The target is an XRE family transcriptional regulator, or possibly one domain of it: MAITYKPLLKLLVERGMKKMDLRTELSLGPSTIAKFDKGEYVSLEVIEKLCAFFDVQPNDIIEYVKEQEG

The starting antibody Fv, with VH and VL each numbered sequentially: VH: QVQLVQSGAEVKKPGSSVKVSCKASGGSFSDYRISWVRQAPGQGLEWMGGILARYDITNYAQKFQGRVTITADESTSTAYMELSSLRSEDTAVYYCARHSKRTFNSSGMGIWGQGTMVTVSS VL: DIQMTQSPSTLSASVGDRVTITCRASQSIKNDLAWYQQKPGKAPKLLIYKASNLQSGVPSRFSGSGSGTEFTLTISSLQPDDFATYYCQQSYIPRLTFGGGTKVEIK

Modelled complex:
């Protein structure tokens, strides 16, 4: 059972952005960016920062999945 | 309500820099994005960049990347826009504007400064 | 970046006319569009946000519609105070862009 960042990745594609843009525009570290790919936890402060930047809600950044998709 | 008051008009030579200030009064400053928009004489509006001070987020229009620096001083509720390597085509009125929504919604700039005329001439 | 294209660039109209201004985005921006009014020598004034929401204090003769790539600003019955230039602006991506403007002139 996992939190997925697929909504964030879809949002980036929709907005014409790459993950590197999150580093430059939001000053997020490389380790934080890597967690989005690995499905690892980030702080709620990171989620809040993403919501503020994109003007979206947390469910546009994260999704709860009962079974991790392979 | 919130007011934005900008610094006065400036006359600059090509190659120099200008720094325009934008002081907010009557409300929270850091929770709202402040944008800078310019307008050359007889031309349309052009977004230059913005800052959301609470999260230390700045972003710039691609055209101005490398020439513009936007900062904020939360203690004085003042935003600054500095444009370097000025050219005659940078002659314009420069506006600051506060976005209407807090941190989670930045659509629409509801509060505008009076504008600062910057003239670049040799 | 997202390009915003307004049409027409200039529009001549009489008091009482229904006026429609169009704004097109180079990609879907959902409903993240604002409309501004600007009179000569003045700062722009926000009219509409999120494509269709009327800003407080704006007369009800102004309305916005559209989503995705095509948006309209409508003035149901043009008043003398409405002769101005109108701009659309997208906020879907962090790098904001304005349309080129539509000047509404007296016929």
């Amino acid at each position: 059972m996992a939190i997925t960042y697929k909504p964030l990745l879809k949002l980036l594609v929709e907005r014409g952005m790459k993950k590197m843009d999150l580093r430059t525009e939001l000053s997020l570290g490389p380790s934080t960016i890597a967690k989005f790919d690995k499905g690892e936890y980030v702080s709620l402060e990171v989620i809040e920062k993403l919501c503020a930047f994109f003007d979206v809600q947390p469910n546009d950044i994260i999704e709860y999945v009962k079974e991790q998709e392979g | 309500q919130v007011q934005l008051v900008q610094s006065g008009a400036e006359v600059k030579k090509p190659g120099s820099s200008v720094k325009v200030s934008c002081k907010a009064s009557g409300g929270s400053f850091s929770d709202y994005r402040i944008s800078w928009v310019r307008q050359a004489p007889g031309q349309g509006l052009e977004w230059m960049g913005g800052i959301l001070a609470r999260y230390d987020i700045t972003n710039y229009a691609q055209k101005f990347q490398g020439r513009v620096t936007i900062t904020a001083d939360e203690s004085t509720s003042t935003a600054y826009m500095e444009l370097s390597s000025l050219r005659s085509e940078d002659t314009a009125v420069y506006y600051c504007a506060r976005h209407s929504k807090r941190t989670f919604n930045s659509s629409g700039m509801g509060i505008w400064g009076q504008g600062t005329m910057v003239t670049v001439s040799s | 970046d997202i390009q915003m294209t307004q049409s027409p660039s200039t529009l001549s109209a009489s008091v009482g006319d229904r006026v429609t201004i169009t704004c097109r985005a180079s990609q879907s921006i959902k409903n993240d569009l604002a409309w501004y009014q600007q009179k000569p020598g003045k700062a722009p004034k926000l009219l509409i946000y999120k494509a269709s929401n009327l800003q407080s204090g704006v007369p009800s003769r102004f309305s916005g519609s559209g989503s995705g790539t095509e948006f309209t600003l409508t003035i149901s019955s043009l008043q003398p105070d409405d002769f101005a230039t109108y701009y659309c602006q997208q906020s879907y991506i962090p790098r904001l862009t304005f349309g080129g403007g539509t000047k509404v002139e007296i016929k």

However plausible they look, the structures and binding effects described here are all computed, not measured.

Round 1 pairs VH S106T with VL Y92F. One would expect this variant to bind about as tightly as the starting design, so neither swap is kept. The start cannot be placed reliably on the target, which leaves its contacts unknown. In the variant, VH Thr106 in CDR-H3 lies against target Asp55 and hydrogen-bonds to it, while VL Phe92 in CDR-L3 rests on target Glu14 and Arg15. These contacts are chemically reasonable, but bring no clear predicted advantage.

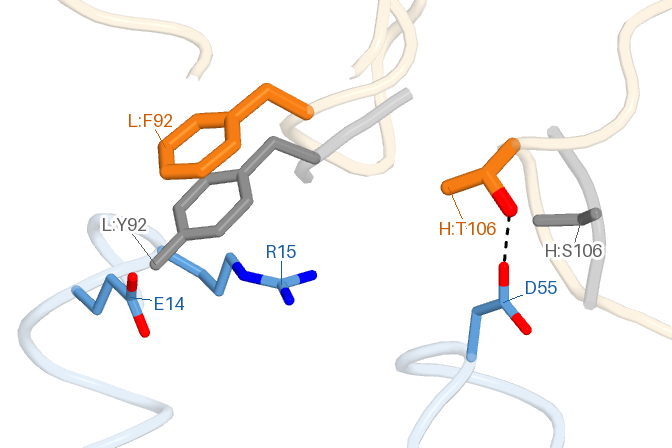
VL Y92F and VH S106T beside target Glu14, Arg15 and Asp55, with old side chains in gray, new ones in orange and target residues in blue. Here and below, any dashes link polar atoms that lie close in one sampled model; the discussion ignores those that don't recur across predictions.

Round 2 tries VH T103P with VL Y92I. The predicted verdict is neutral, and the start stays. VH Pro103 in CDR-H3 sits against target Asp55, and VL Ile92 meets target Arg15. A branched hydrophobic side chain thus seems tolerable at VL 92, at least alongside this proline.

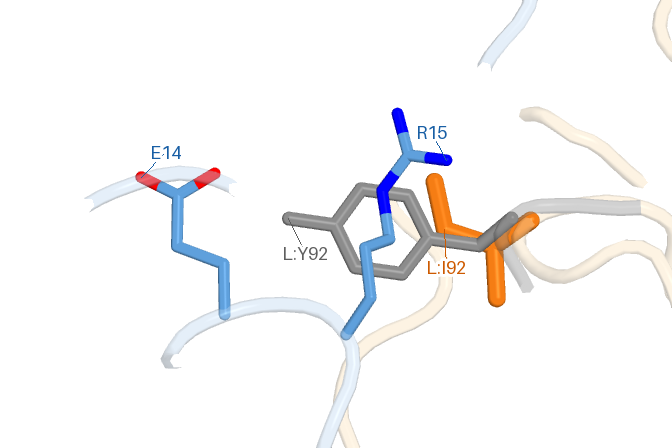
VL Y92I with target Glu14 and Arg15.

Round 3, VH I57T with VL D32Q, weakens predicted binding. The first swap makes a CDR-H2 side chain smaller and more polar, and the second removes a negative charge from CDR-L1. Neither the old nor the new complex is modelled with confidence, so contacts cannot say which swap is responsible.

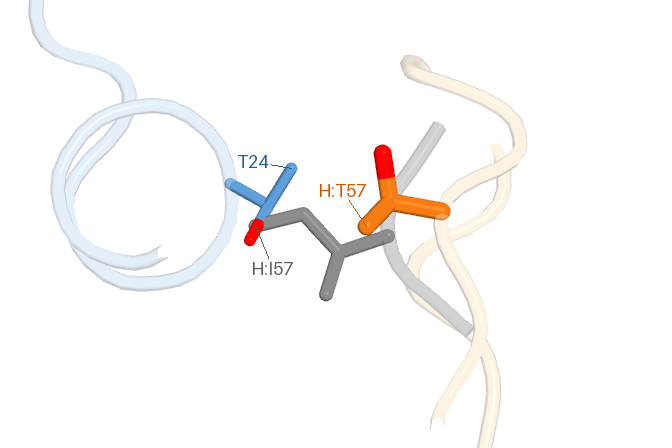
VH I57T near target Thr24, with the old binder laid onto the new pose.

In round 4, VH F104Y and VH S107P together are expected to lower affinity. Both lie in CDR-H3, where tyrosine adds a hydroxyl to the ring and proline restricts the backbone. Either could disturb the loop, but there is no dependable structure to check this against.

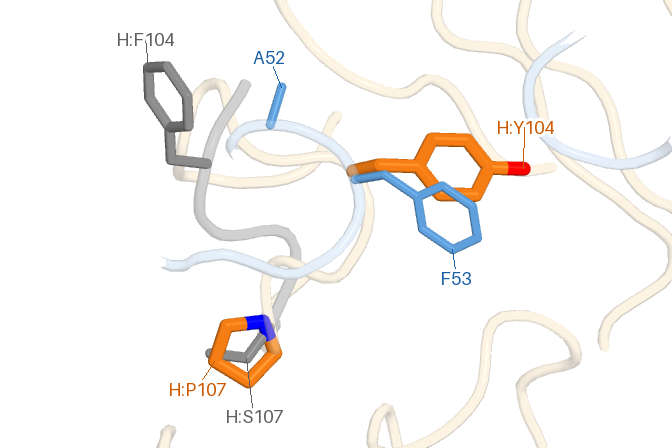
VH F104Y and S107P near target Ala52 and Phe53, with the old binder overlaid on the new pose.

Round 5 combines VL D32E and VL Y92F, and one would expect binding on a par with the best design so far. VL Phe92 again lies along target Glu14 and Arg15, here with a backbone hydrogen bond to the arginine. VL Glu32 puts its negative charge near that of target Asp55. Repulsion might offset a benefit elsewhere, though the two effects are not separated. Neither swap is kept.

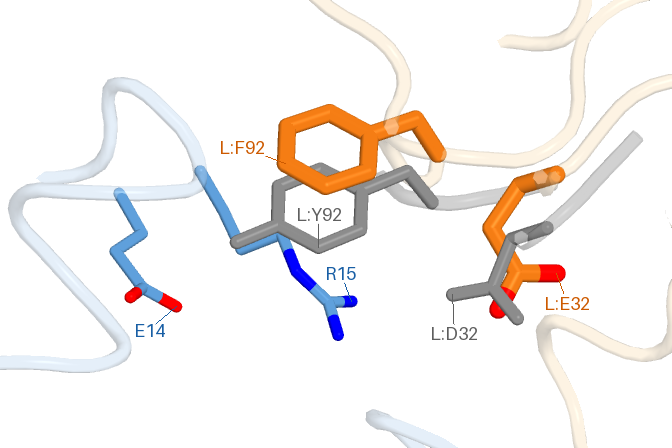
VL Y92F and D32E with target Glu14 and Arg15.

Round 6 tests VH F104W alone. The computed verdict is a loss. Because nothing else changes, the larger ring is responsible in this sequence context, although the binder's placement is too uncertain to show why.

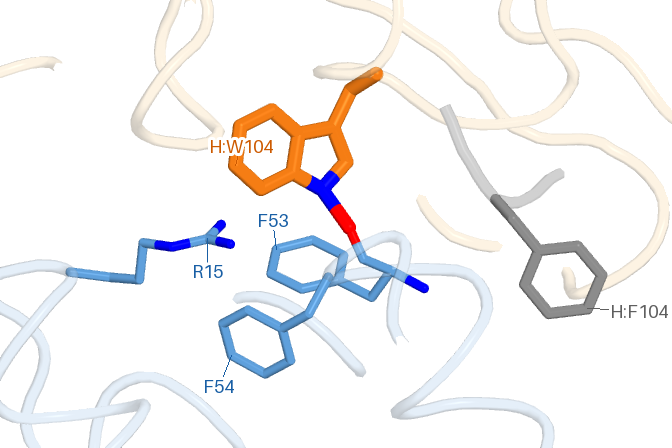
VH F104W near target Arg15, Phe53 and Phe54, with the old binder superimposed on the new pose.

Round 7, comprising VH N59S, VL K50Y and VL Y92F, leaves predicted binding about where it is. VH Ser59 in CDR-H2 only grazes target Glu25, and VL Tyr50 in CDR-L2 finds no consistent partner. VL Phe92 repeats its contact with target Glu14 and Arg15, including the backbone hydrogen bond. The start remains the best design so far.

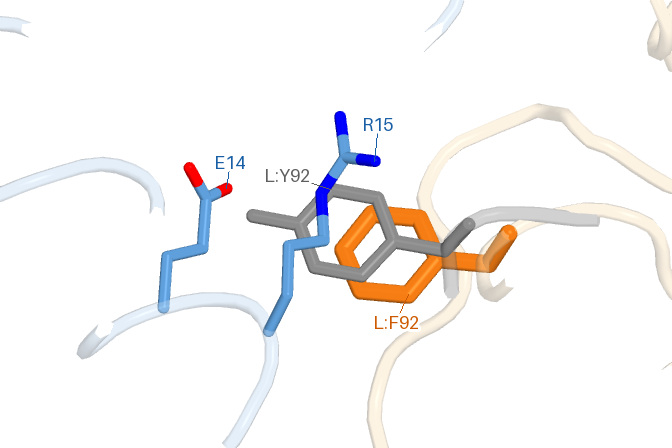
VL Y92F beside target Glu14 and Arg15.

In round 8, VH Y55I, VH N105D and VL Y92D are expected to reduce affinity. Together they remove aromatic rings from CDR-H2 and CDR-L3 and add negative charges to CDR-H3 and CDR-L3. Lost ring surface and the cost of burying charge are both possible causes, but no trustworthy contacts distinguish them.

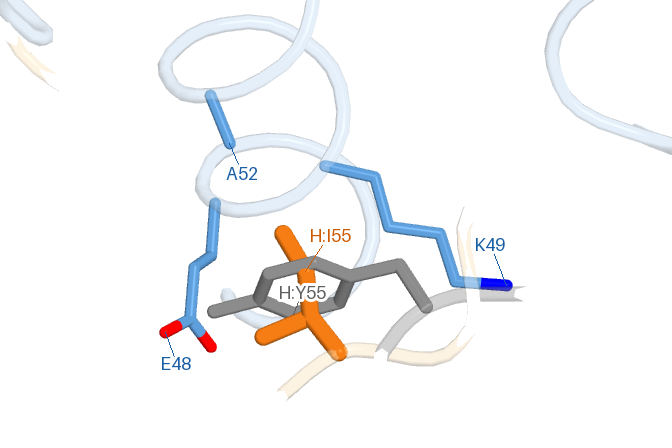
VH Y55I with target Glu48, Lys49 and Ala52.

Round 9 brings in VH T103Y, VL K30H and VL Y92K. One would expect weaker binding than with the best design so far. The pose is unsettled, but earlier variants put VL 92 against target Arg15, where a lysine might be repelled. The bulkier CDR-H3 residue or the loss of the CDR-L1 lysine could equally matter.

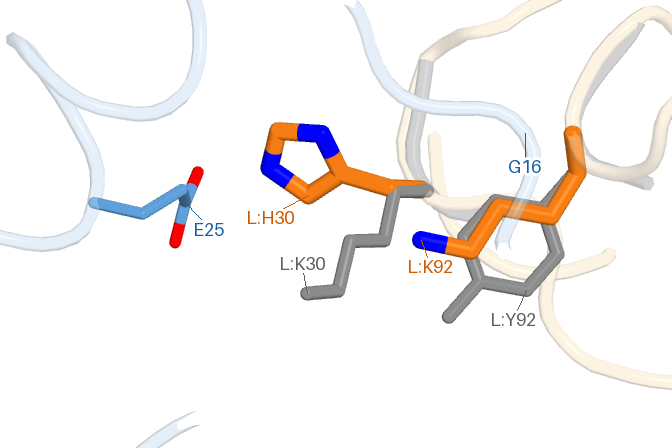
VL Y92K and K30H near target Gly16 and Glu25, with the old binder laid onto the new pose.

Round 10 tries VH N105A by itself. The predicted verdict is neutral, and the swap is set aside. Neither version has a reliable placement, but trimming this CDR-H3 residue to a methyl group at no evident cost suggests that its amide contributes little.

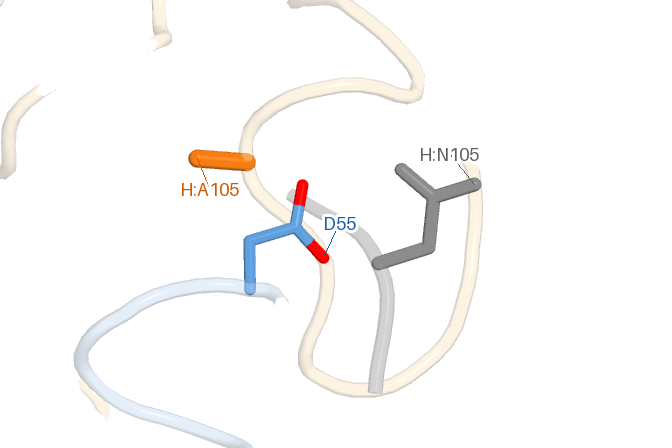
VH N105A near target Asp55, with the old binder overlaid on the new pose.

Round 11, VL Y92N with VL I93V, weakens modelled binding. Both swaps take nonpolar surface away from CDR-L3. That loop may need such surface to grip the target, an inference from chemistry alone because the complex remains poorly defined.

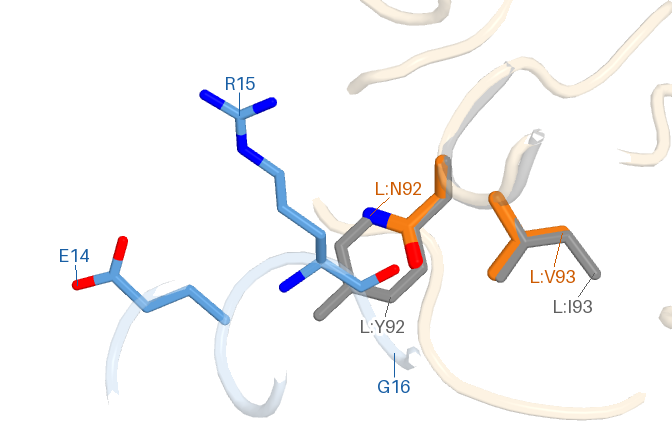
VL Y92N and I93V near target Glu14, Arg15 and Gly16, with the old binder superimposed on the new pose.

In round 12, VH I57Y, VH T58H and VL P94W are expected to lower affinity. Three bulky rings arrive at once, two in CDR-H2 and one in CDR-L3. Crowding is conceivable, but without a credible pose or separate tests, no single position can be blamed.

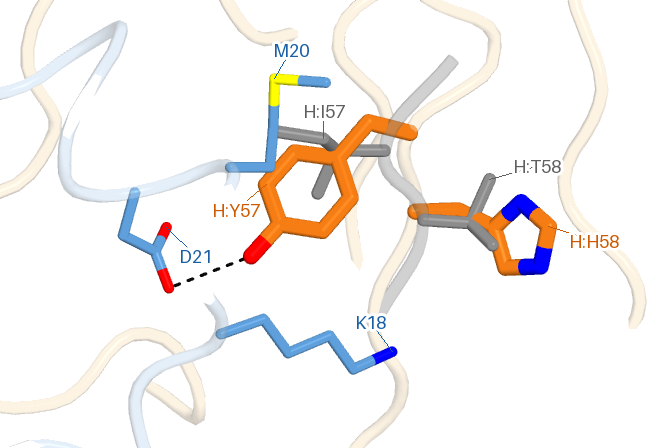
VH I57Y and T58H near target Lys18, Met20 and Asp21, with the old binder laid onto the new pose.

Round 13 makes the single swap VH Y55D, which one would expect to loosen binding. A broad aromatic side chain in CDR-H2 becomes a short acidic one. Contacts are uncertain before and after, but the result suggests that this position benefits from the ring, tolerates negative charge poorly, or both.

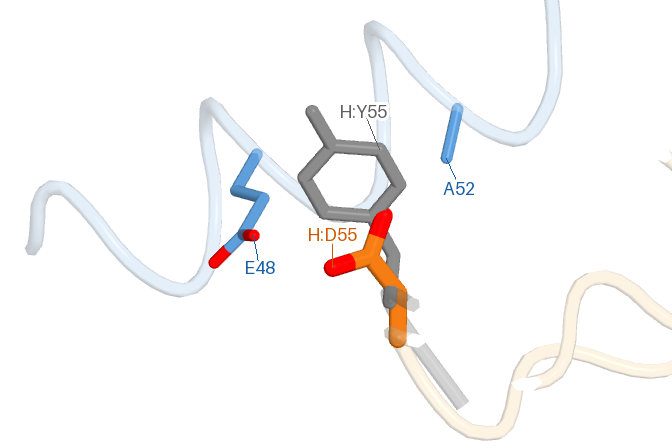
VH Y55D near target Glu48 and Ala52, with the old binder overlaid on the new pose.

Round 14 tests VL P94F. The predicted verdict is a gain, and this variant becomes the best design so far. Where the proline version has no settled position, VL Phe94 nestles against target Met17, Glu25 and Phe53. Methionine and phenylalanine are good partners for a nonpolar ring, so covering this patch probably explains the gain, though freeing the CDR-L3 backbone may help too. Tryptophan at this position in round 12 may be too large, or may be let down by the swaps accompanying it.

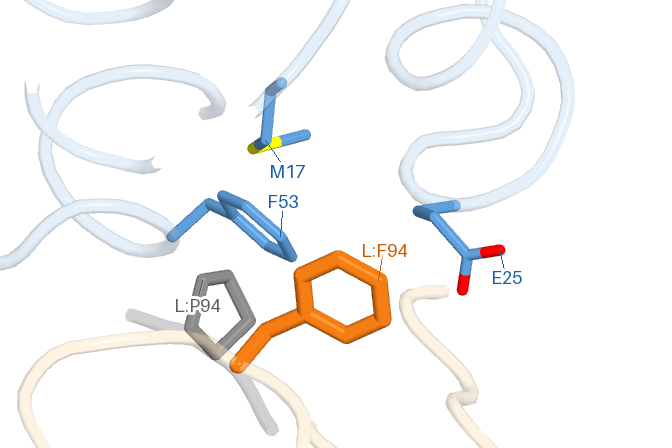
VL P94F with target Met17, Glu25 and Phe53.

Round 15, which adds VH F104W, VH N105A and VL Y92F to that design, strengthens predicted binding, and all three are carried forward. The local changes are modest. VH Phe104 has no lasting contact, whereas Trp104 brushes target Asp55, as VH 105 does both before and after. VL Phe92 keeps the tyrosine's contacts with target Glu14 and Arg15. Elsewhere, VH Arg33 gains hydrogen bonds to the backbone of target Ala52 and Phe53, which suggests a shift in how the binder sits. No swap can take sole credit. Notice that VH F104W is a predicted loss on its own in round 6: a swap that fares badly in one setting can belong to a better design in another.

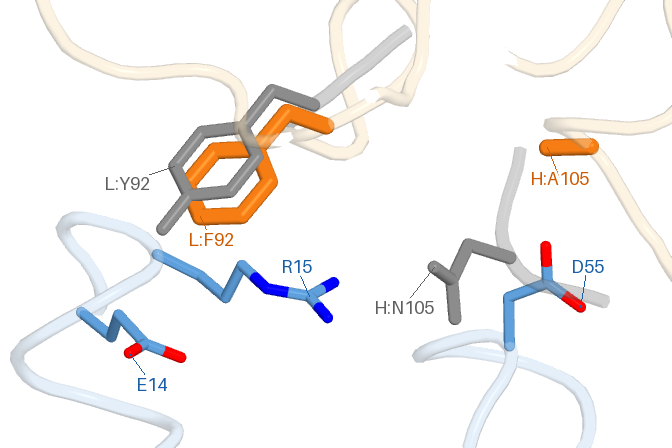
VL Y92F and VH N105A with target Glu14, Arg15 and Asp55.

In round 16, VH R33A and VH L52F are expected to raise affinity greatly, and both join the best design so far. VH Ala33 in CDR-H1 gives up the arginine's hydrogen bonds to target Ala52 and Phe53 and makes no steady contact of its own. VH Phe52 in CDR-H2, like the leucine before it, only skims target Ala52.

The new contacts appear elsewhere. VH Ile57 now leans on target Leu26, VH Lys101 forms a salt bridge with target Asp55, and VH Thr103 settles against the same aspartate, although VH Ser106 loses a backbone hydrogen bond to it. One reading is that removing the long arginine lets the surrounding loops fit better, but the two swaps are not tested apart. Either way, a design can shed hydrogen bonds and still improve in prediction.

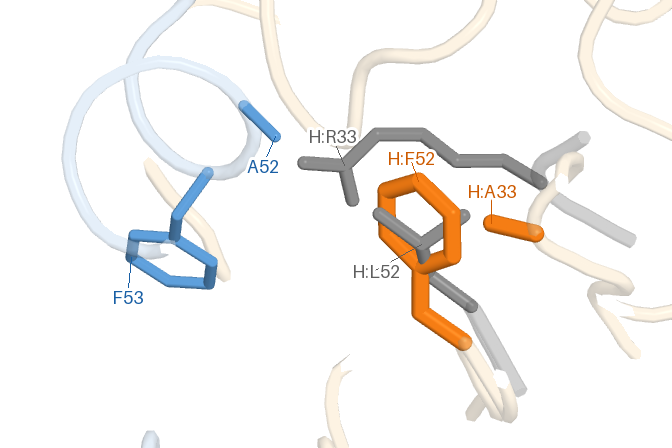
VH R33A and L52F with target Ala52 and Phe53.

Round 17 introduces VL F92A. One would expect this variant to bind far more weakly than the best design so far, so the phenylalanine stays. VL Phe92 covers target Glu14 and Arg15 and makes a backbone hydrogen bond to the latter, whereas alanine hardly reaches the arginine. The hydrogen bond from VH Ser106 to target Asp55 also disappears. The ring probably supplies a broad surface for the long target side chains to lie against, and may steady the interface beyond its own loop.

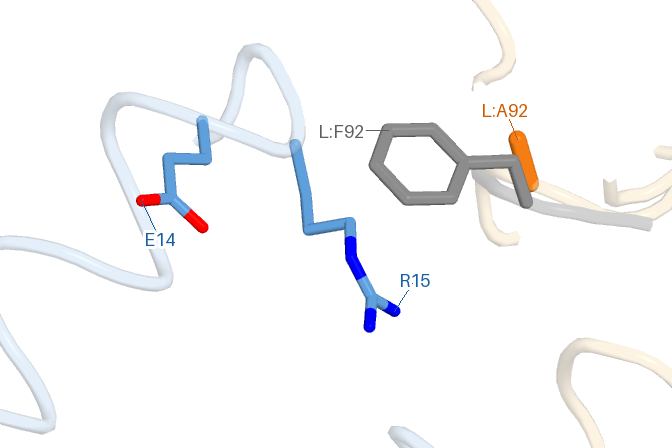
VL F92A with target Glu14 and Arg15.

The best design overall is the one from round 16, carrying VH R33A, L52F, F104W and N105A together with VL Y92F and P94F. It is predicted to bind far better than the start, with a confidently modelled interface.

Its sequence is: VH: QVQLVQSGAEVKKPGSSVKVSCKASGGSFSDYAISWVRQAPGQGLEWMGGIFARYDITNYAQKFQGRVTITADESTSTAYMELSSLRSEDTAVYYCARHSKRTWASSGMGIWGQGTMVTVSS VL: DIQMTQSPSTLSASVGDRVTITCRASQSIKNDLAWYQQKPGKAPKLLIYKASNLQSGVPSRFSGSGSGTEFTLTISSLQPDDFATYYCQQSFIFRLTFGGGTKVEIK

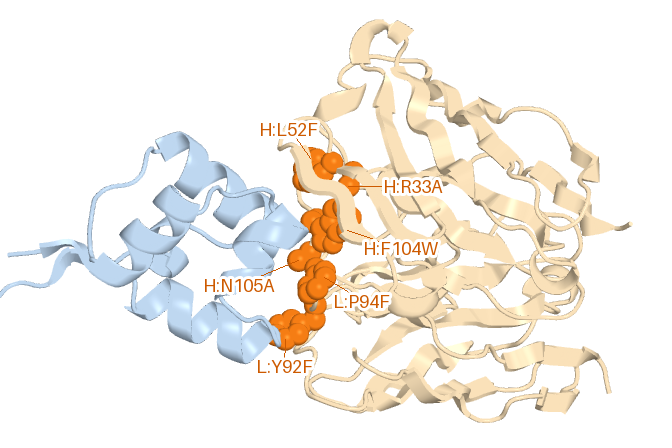
The whole final complex, with the target in pale blue, the binder in pale orange and side chains that differ from the start as orange spheres.

Against this target, the predictions most clearly favor nonpolar rings in CDR-L3. VL Phe94 covers target Met17, Glu25 and Phe53, VL Phe92 lies along target Glu14 and Arg15, and single swaps support the importance of both. Beside them, VL Ile93 contacts target Arg15, and VL Lys30 offers a positive charge to target Glu14.

In CDR-H2, the models favor an aromatic residue that can also hydrogen-bond: VH Tyr55 rests on target Glu48, Lys49 and Ala52 and bonds to the first two. Hydrophobic VH Ile57 meets target Leu26, Lys49 and Phe53. Polar contacts surround them, with a salt bridge from VH Arg54 to target Glu48 and hydrogen bonds from VH Asp56 and Asn59 to target Ser27 and Glu25, respectively.

In CDR-H3, the favored arrangement surrounds target Asp55 with positive VH Lys101 and small, polar VH Thr103 and Ser106. VH Trp104 and Ala105 form main-chain hydrogen bonds with target Ala52 and Phe53, while lying against target Phe53 and Phe54, respectively. Most of these VH roles come from the final model and are not isolated by single swaps. Likewise, a small residue at VH 33 and phenylalanine at VH 52 are favored only as a pair.

The predictions argue most directly against alanine at VL 92 and aspartate at VH 55. Aspartate, lysine and asparagine at VL 92 also look unpromising, as does an acidic side chain near target Asp55, though that evidence comes only from combined swaps.